The starting design is an antibody Fv that sits against a largely helical surface of a thioesterase family protein from Synergistota.

Target: MYHEIAISLRVRYSETDQMGIVYYANYLTWFEIGRTEYCRALGIPYTKWEEEGVLLPVVEASCRYLSPARYDDNLTVTTWVEEIKVSSMRFGYRIEREEDKKTLAEGTTRHAFVDKEGKLLRRKHPFYLWIQKLIEEK

Starting design: VH: QITLKESGPTLVKPTQTLTLTCTFSGFTLNALAIGVSWIRQPPGKALEWLASIFYKDVKDYNPSLKSRLTVTKDTSKNQVVLTMTNMDPVDTATYYCARQDAFYLDYWGQGTLVTVSS VL: DIQMTQSPSSLSTSVGDRVTITCRASQDIYFVLAWYQQKPGKAPKLLIYDKSKLQSGVASRFSGSGSGTDFTFTISSLQPEDVATYFCQQAANGVITFGQGTKLEIK

Here is the predicted structure of the unmutated complex.
Amino acid sequence: MYHEIAISLRVRYSETDQMGIVYYANYLTWFEIGRTEYCRALGIPYTKWEEEGVLLPVVEASCRYLSPARYDDNLTVTTWVEEIKVSSMRFGYRIEREEDKKTLAEGTTRHAFVDKEGKLLRRKHPFYLWIQKLIEEK
Amino acid sequence: QITLKESGPTLVKPTQTLTLTCTFSGFTLNALAIGVSWIRQPPGKALEWLASIFYKDVKDYNPSLKSRLTVTKDTSKNQVVLTMTNMDPVDTATYYCARQDAFYLDYWGQGTLVTVSS
Amino acid sequence: DIQMTQSPSSLSTSVGDRVTITCRASQDIYFVLAWYQQKPGKAPKLLIYDKSKLQSGVASRFSGSGSGTDFTFTISSLQPEDVATYFCQQAANGVITFGQGTKLEIK
């Protein structure tokens, strides 16, 4: 079982259409909030990656929409690392409405580890080893 | 105010097992990147890292000593325990516990001298 | 295994002088380097982390620089209270390794 980090957020009016239903792209923004807090919990916040010249561009994203989120819903965004490799990692996500515990969406993002010039990191970087150690099940 | 304190025997005989307890306050082991580490220093010599234990029971050991070391924690008591088997006079050193924040040791106990002699 | 070699092993200099201590890693440790100060009979104190970041409460005369395999620790103007042994430390490979130390004294 992967270590999970959960955060709470409330759906904002600006994230919804005239009927109060969340526009599909905002789920990807919620995923971003989740992985940002995941890295913070690991002690290597996203800003530290950037300071050390490591960028994490998204190279693949998926989202499965199971039930709509609505204005003012209180959501739990749960994030974990599904896979860590030398040059890449994949996050998993689950979005649940807190009131009824209903799963609204699931998804993944895959990120490459690149330097500031966009070149893949090809060696075991300290962040890779750190993440691998802290999330690895025994 | 973050503090750590080592406790345990100051004299052990060769072949015996050393058990040291680190009691800490001002923080808890409730974040993934926060741990407690054990470091020793023979008189007049360099520091040597022994082991680390983190919130989710993730443990690291110095590879050259791994077969002799066990680190455990009791988060309800804010304690970490180091066990080192088969002590030898060369293991005479000051033993420290320290808080590990990601890669670095930001708060240290005062240390306890452990002498190994017959 | 990564070895950390400090230079010099000892140094004697005057109050007000600039002090430079170097640390060389046997392989690339990226940014994962810290500097500690240890006064006689005391535990080490973290001064610099992530090669160049100053720990909270540490005087600004202390600084660090470098990357990869070569790192430098500097005291811009030596003070009497800076008499101590200084250690570098790496953790880039999941193992914590310290340098052998540099003993700093005042003439």

Binder residues carry H: or L: for the heavy or light chain, target residues have no prefix, and numbering is sequential along each chain. All structures and outcomes here are computed, and none has been tested experimentally.

The heavy chain rests on target H3, L42, W130, K133 and L134. The light chain covers H125 to F127 and meets the charged K48, E51 and E52. Each round makes substitutions in the best design so far, called the baseline.

Round 1. H:L32 lies against target H3 and L42, and L:Y30 against H125 and P126. Does H:L32H/L:Y30D give better predicted affinity than the baseline?

Prediction: No, poorer affinity. Histidine keeps leucine's partners. Aspartate leaves H125 and forms a salt bridge with R123, but sits near E52. Charge repulsion may outweigh contacts gained elsewhere, though either substitution could be responsible.

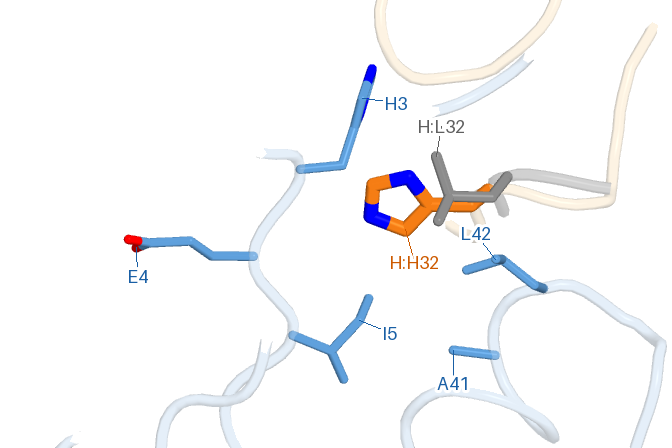
H:L32H, with the old side chain gray, the new one orange, and target residues including H3 and L42 blue. Dashes in these pictures mark polar contacts in a single prediction; the description keeps to bonds found in a majority of the models.

Round 2. H:N30 has no stable contact with the target. Is H:N30S expected to bind more tightly or more loosely?

Prediction: Neither; it matches the baseline, which stays. Serine finds no lasting partner either.

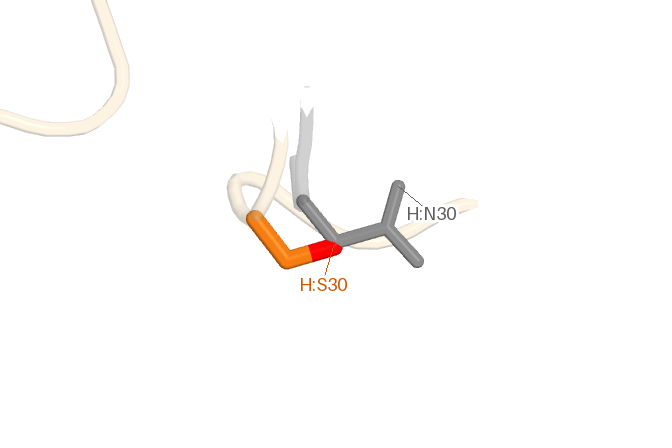
H:N30S, with no target residue near enough to draw.

Round 3. H:V58 touches K133 and L134. What is the modelled binding outcome of H:V58A?

Prediction: No meaningful shift, so valine stays. Alanine reaches both residues and H:F54 now meets L134, perhaps compensating for the smaller side chain.

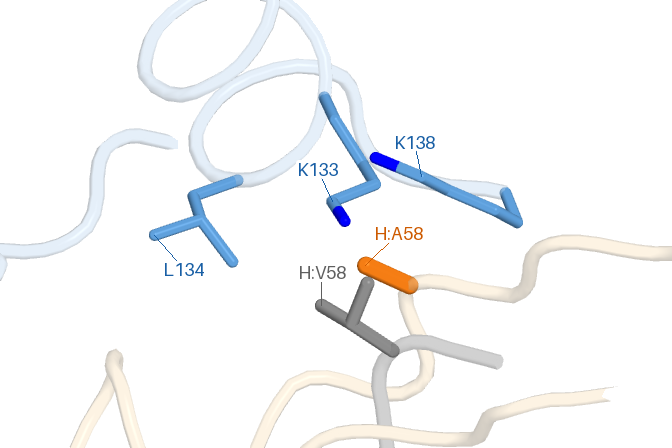
H:V58A beside target K133, L134 and K138.

Round 4. H:F54 rests on W130, and L:Y30 on H125 and P126. If only predicted improvements are worth keeping, does H:F54I/L:Y30F qualify?

Prediction: It doesn't; binding is flat. Both positions keep their partners, while L:F30 adds R123, H:L32 reaches L134 and H:Y55 hydrogen-bonds to target H3. Neither the ring at H:54 nor the hydroxyl at L:30 seems essential.

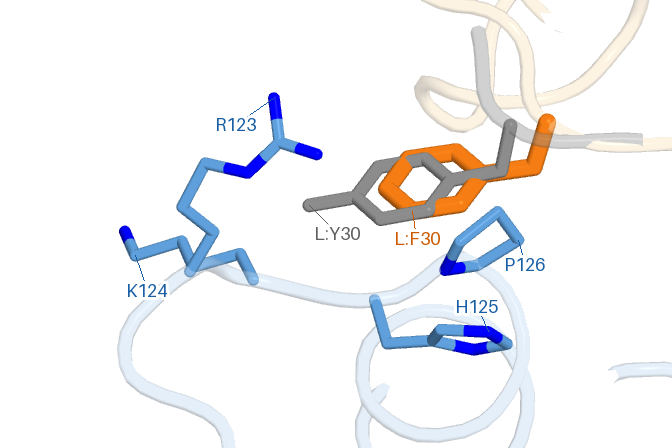
L:Y30F beside target R123, H125 and P126.

Round 5. H:L32 contacts target H3 and L42, while L:K51 only grazes E52. Is H:L32M/L:K51R expected to improve, impair or maintain binding?

Prediction: It likely improves binding, and becomes the baseline. Methionine adds I5, A41 and L134, and arginine forms a salt bridge with E52. A longer, flexible side chain plausibly fits this hydrophobic patch better, though the new charge pair may also contribute.

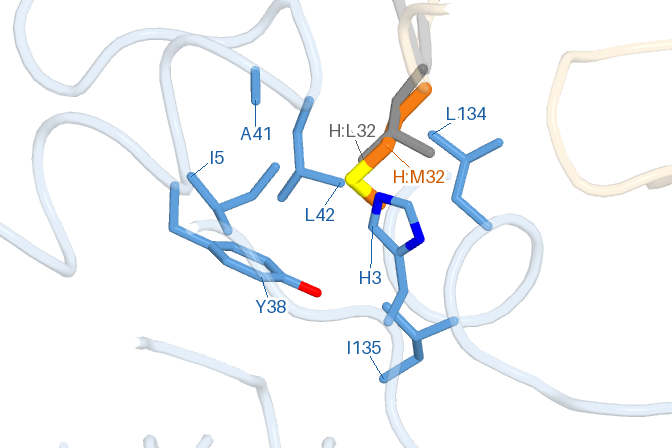
H:L32M among target H3, I5, A41, L42 and L134.

Round 6. H:V58 sits against K133 and L134, and L:G94 has no consistent target partner. Does H:V58L/L:G94D give better computed affinity?

Prediction: No, far poorer affinity. The binder cannot be placed reliably, so contacts offer no explanation.

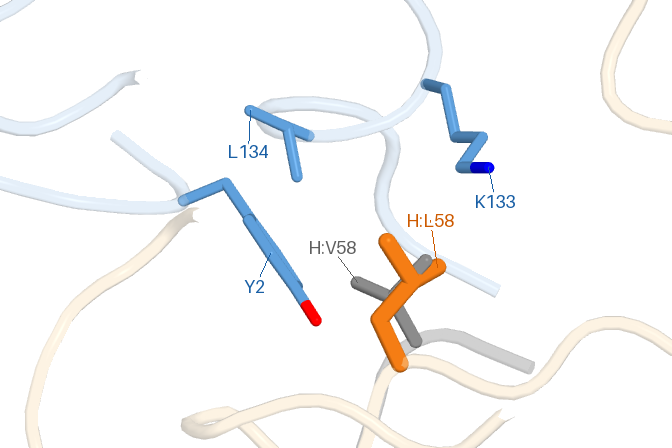
H:V58L near target Y2, K133 and L134.

Round 7. H:M32 spans target H3, I5, A41, L42 and L134, while L:F31 lies against K48, E52 and F127. Is H:M32L/L:F31Y modelled as a tighter or a looser binder?

Prediction: Much looser, with no dependable binding position. Restoring leucine may give up methionine's reach, and the added tyrosine hydroxyl may fit poorly, but their effects cannot be separated.

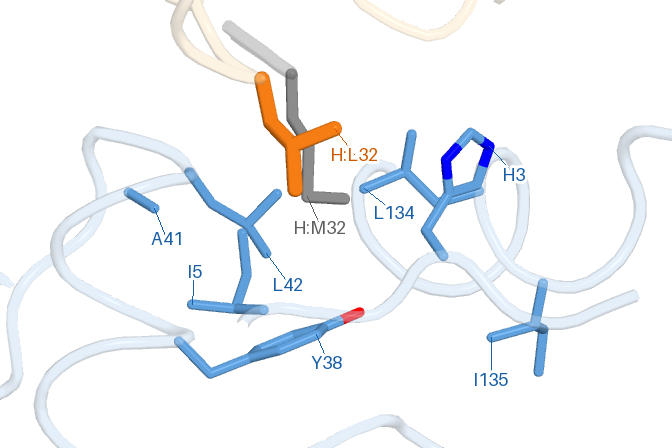
H:M32L among target I5, A41, L42 and L134.

Round 8. H:V58 meets K133 and L134, and L:Y30 covers H125 and P126. What is H:V58K/L:Y30R predicted to do to binding?

Prediction: A large reduction. The complex is too uncertain to read contacts from, although new positive charges near K133 and R123 could be repelled.

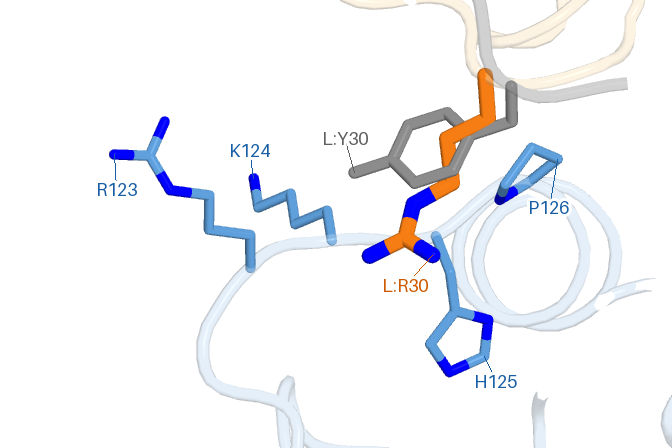
L:Y30R beside target R123, K124, H125 and P126.

Round 9. H:F103 leans on W130. With a budget only for expected gains, does H:F103I qualify?

Prediction: It doesn't; binding drops sharply, and no reliable arrangement emerges. Isoleucine is also hydrophobic, so the broad, flat ring is probably what matters beside the tryptophan.

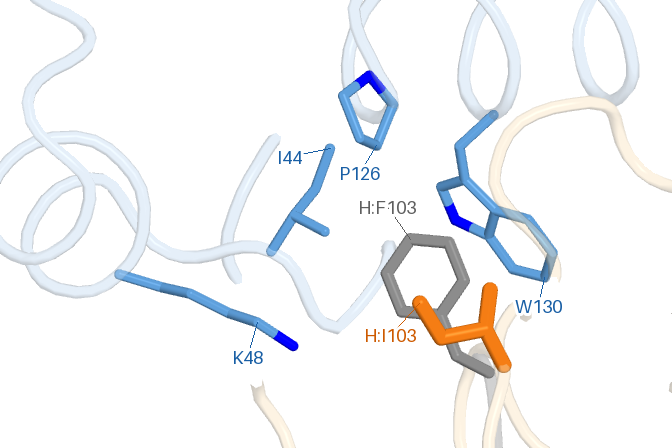
H:F103I near target I44, K48, P126 and W130.

Round 10. L:Y30 rests on H125 and P126. Is L:Y30D alone expected to improve, impair or maintain binding?

Prediction: It likely impairs binding severely. Aspartate again keeps P126 and pairs with R123, but loses H125 and approaches E52. Elsewhere H:A102 gains W130 and L:F31 gains P126, while H:V58 loses L134. The salt bridge apparently cannot repay lost ring packing and a nearby like charge.

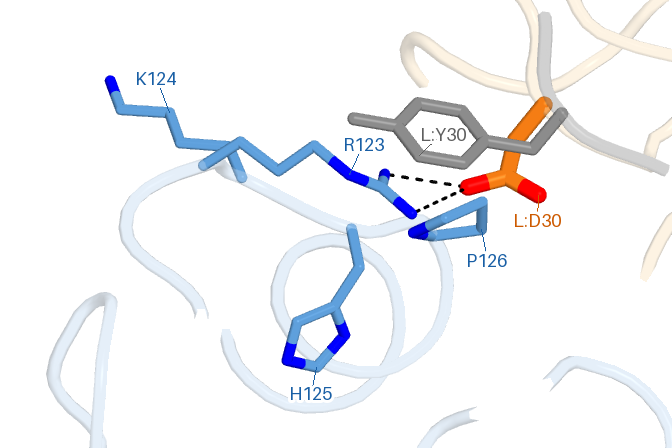
L:Y30D beside target R123, H125 and P126.

Round 11. L:K53 forms a salt bridge with E51. Does L:K53N give better predicted affinity than the baseline?

Prediction: No, much poorer affinity. The shorter, neutral asparagine merely brushes K48, and the lost charge pair is the likely cause.

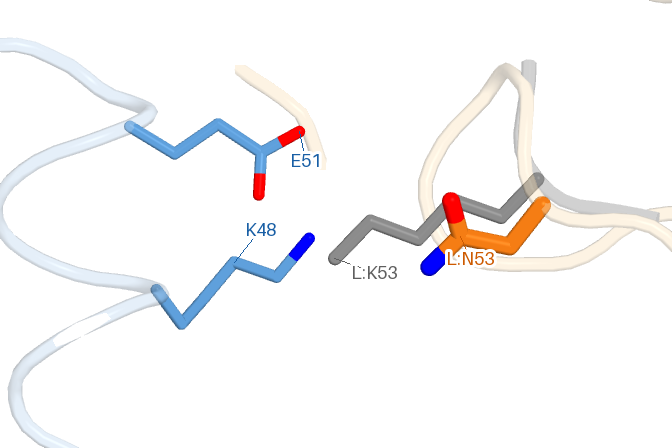
L:K53N beside target K48 and E51.

Round 12. H:Y55 and H:K56 both touch target H3. Is H:Y55S/H:K56R computed to be a tighter or a looser binder?

Prediction: Tighter, and both substitutions join the baseline. Serine makes no lasting contact, while arginine stays on target H3. These contacts do not explain the gain, and neither substitution can be credited alone.

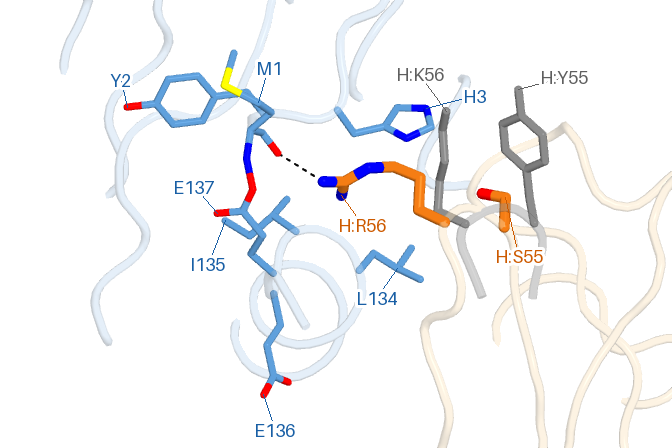
H:Y55S/H:K56R near target M1, Y2 and H3.

Round 13. H:A102 scarcely reaches G43 and W130. What is the modelled binding outcome of H:A102V?

Prediction: An improvement, which is carried forward. Valine settles against both residues, and neighbouring H:F103 gains P126. The extra methyl groups probably fill a small gap.

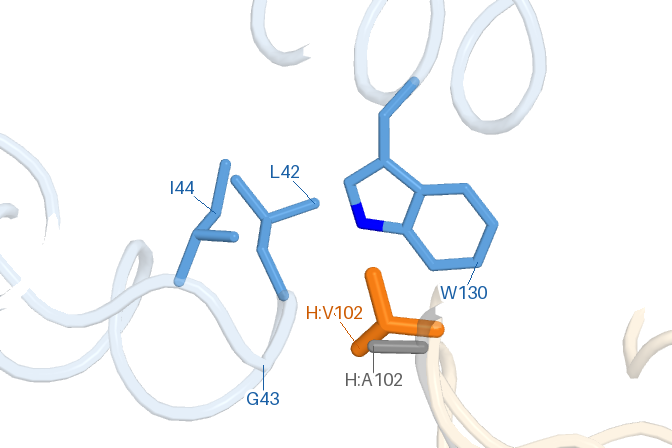
H:A102V beside target G43, I44 and W130.

Round 14. L:Y30 covers H125 and P126, and L:R51 pairs with E52. Does L:Y30F/L:R51K qualify as a predicted improvement?

Prediction: It doesn't; binding is flat and the baseline stays. Phenylalanine keeps both contacts, while lysine gives up the salt bridge. That bridge seems dispensable, which hints, without proving it, that methionine mattered more in round 5.

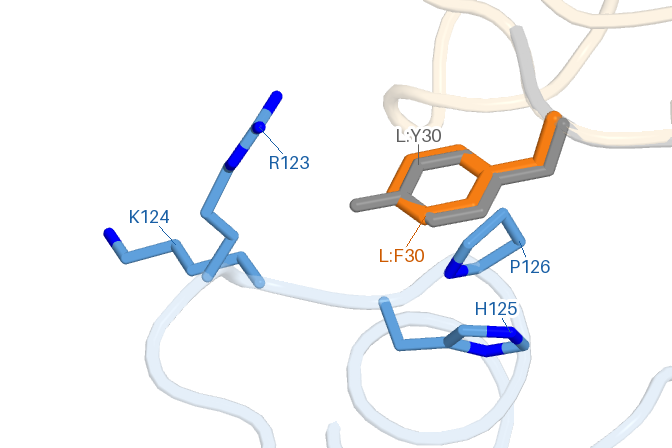
L:Y30F near target H125 and P126.

Round 15. H:V102 sits on G43 and W130, while L:N93 just grazes L129. Is H:V102Y/L:N93M expected to improve, impair or maintain binding?

Prediction: It likely impairs binding. Methionine reaches P126 and L129. Tyrosine keeps W130 but trades G43 for K48, which L:F31 loses. The ring may be too bulky for valine's space, though methionine could share the blame.

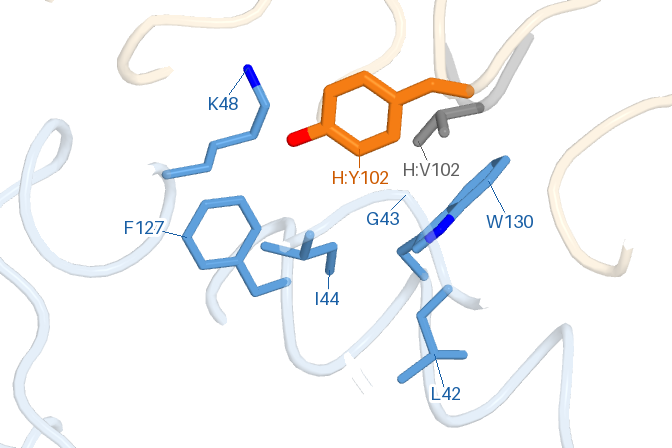
H:V102Y among target G43, K48, F127 and W130.

Round 16. H:F54 contacts W130, and H:V58 contacts K133 and L134. Does H:F54Y/H:V58W give better computed affinity?

Prediction: No, poorer affinity. Tyrosine stays on W130, while tryptophan keeps K133 but exchanges L134 for K138. Losing that hydrophobic contact may be the cost, although the new hydroxyl cannot be ruled out.

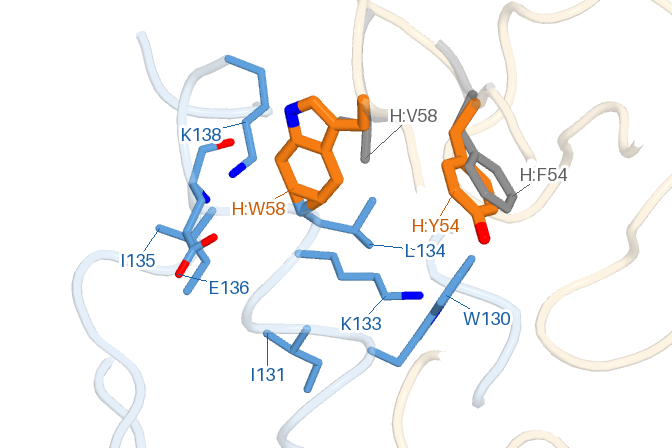
H:F54Y/H:V58W near target W130, K133, L134 and K138.

Round 17. H:K59 has no persistent target contact. Is H:K59Y predicted to bind more tightly or more loosely?

Prediction: Neither; it matches the baseline and is not kept. Tyrosine only skims K138, probably too lightly to matter.

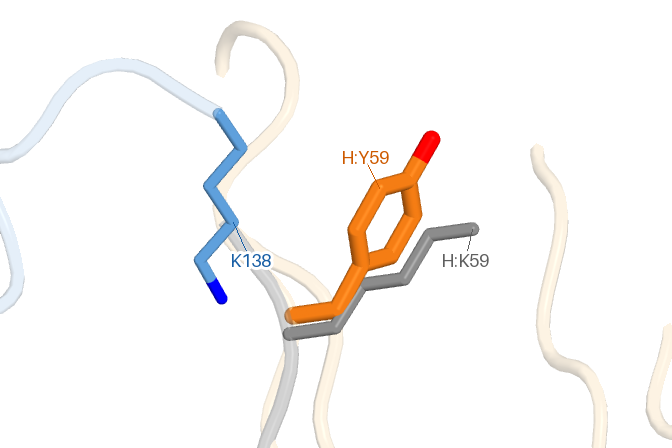
H:K59Y beside target K138.

The best design overall comes from round 13. It carries H:L32M/H:Y55S/H:K56R/H:A102V/L:K51R and is predicted to bind far better than the start. In its confidently modelled interface, H:M32 also touches Y38, and H:R56 hydrogen-bonds to the backbone of M1.

Final design: VH: QITLKESGPTLVKPTQTLTLTCTFSGFTLNAMAIGVSWIRQPPGKALEWLASIFSRDVKDYNPSLKSRLTVTKDTSKNQVVLTMTNMDPVDTATYYCARQDVFYLDYWGQGTLVTVSS VL: DIQMTQSPSSLSTSVGDRVTITCRASQDIYFVLAWYQQKPGKAPKLLIYDRSKLQSGVASRFSGSGSGTDFTFTISSLQPEDVATYFCQQAANGVITFGQGTKLEIK

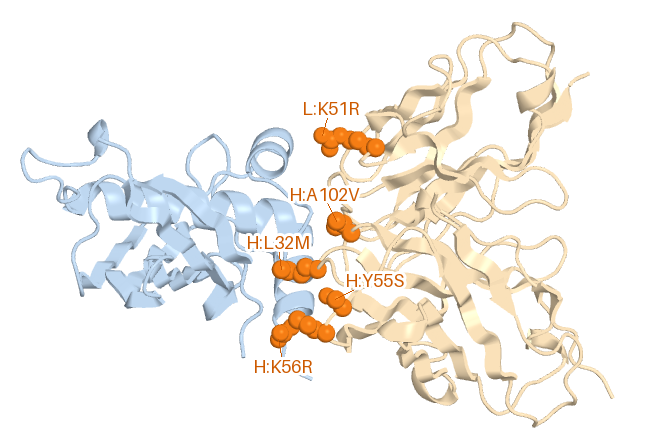
The final complex, with the target pale blue, the binder pale orange and side chains that differ from the start as orange spheres.

What does this target want from a binder?

The predictions favor closely fitted hydrophobic side chains: methionine at H:32 for the patch around L42 and L134, compact valine at H:102 against G43 and W130, and phenylalanine at H:103 on W130 and P126. On the light chain, they favor tyrosine or phenylalanine at L:30 over H125 and P126, and a positive charge at L:53 facing E51. Serine at H:55 and arginine at H:56 are favored as a pair, while H:30, H:59 and L:51 appear tolerant of the alternatives tried.

They argue most clearly against aspartate at L:30, removing the ring at H:103 and neutralizing L:53. On evidence from paired substitutions only, they also favor keeping H:58 small and avoiding tyrosine at H:102 and L:31.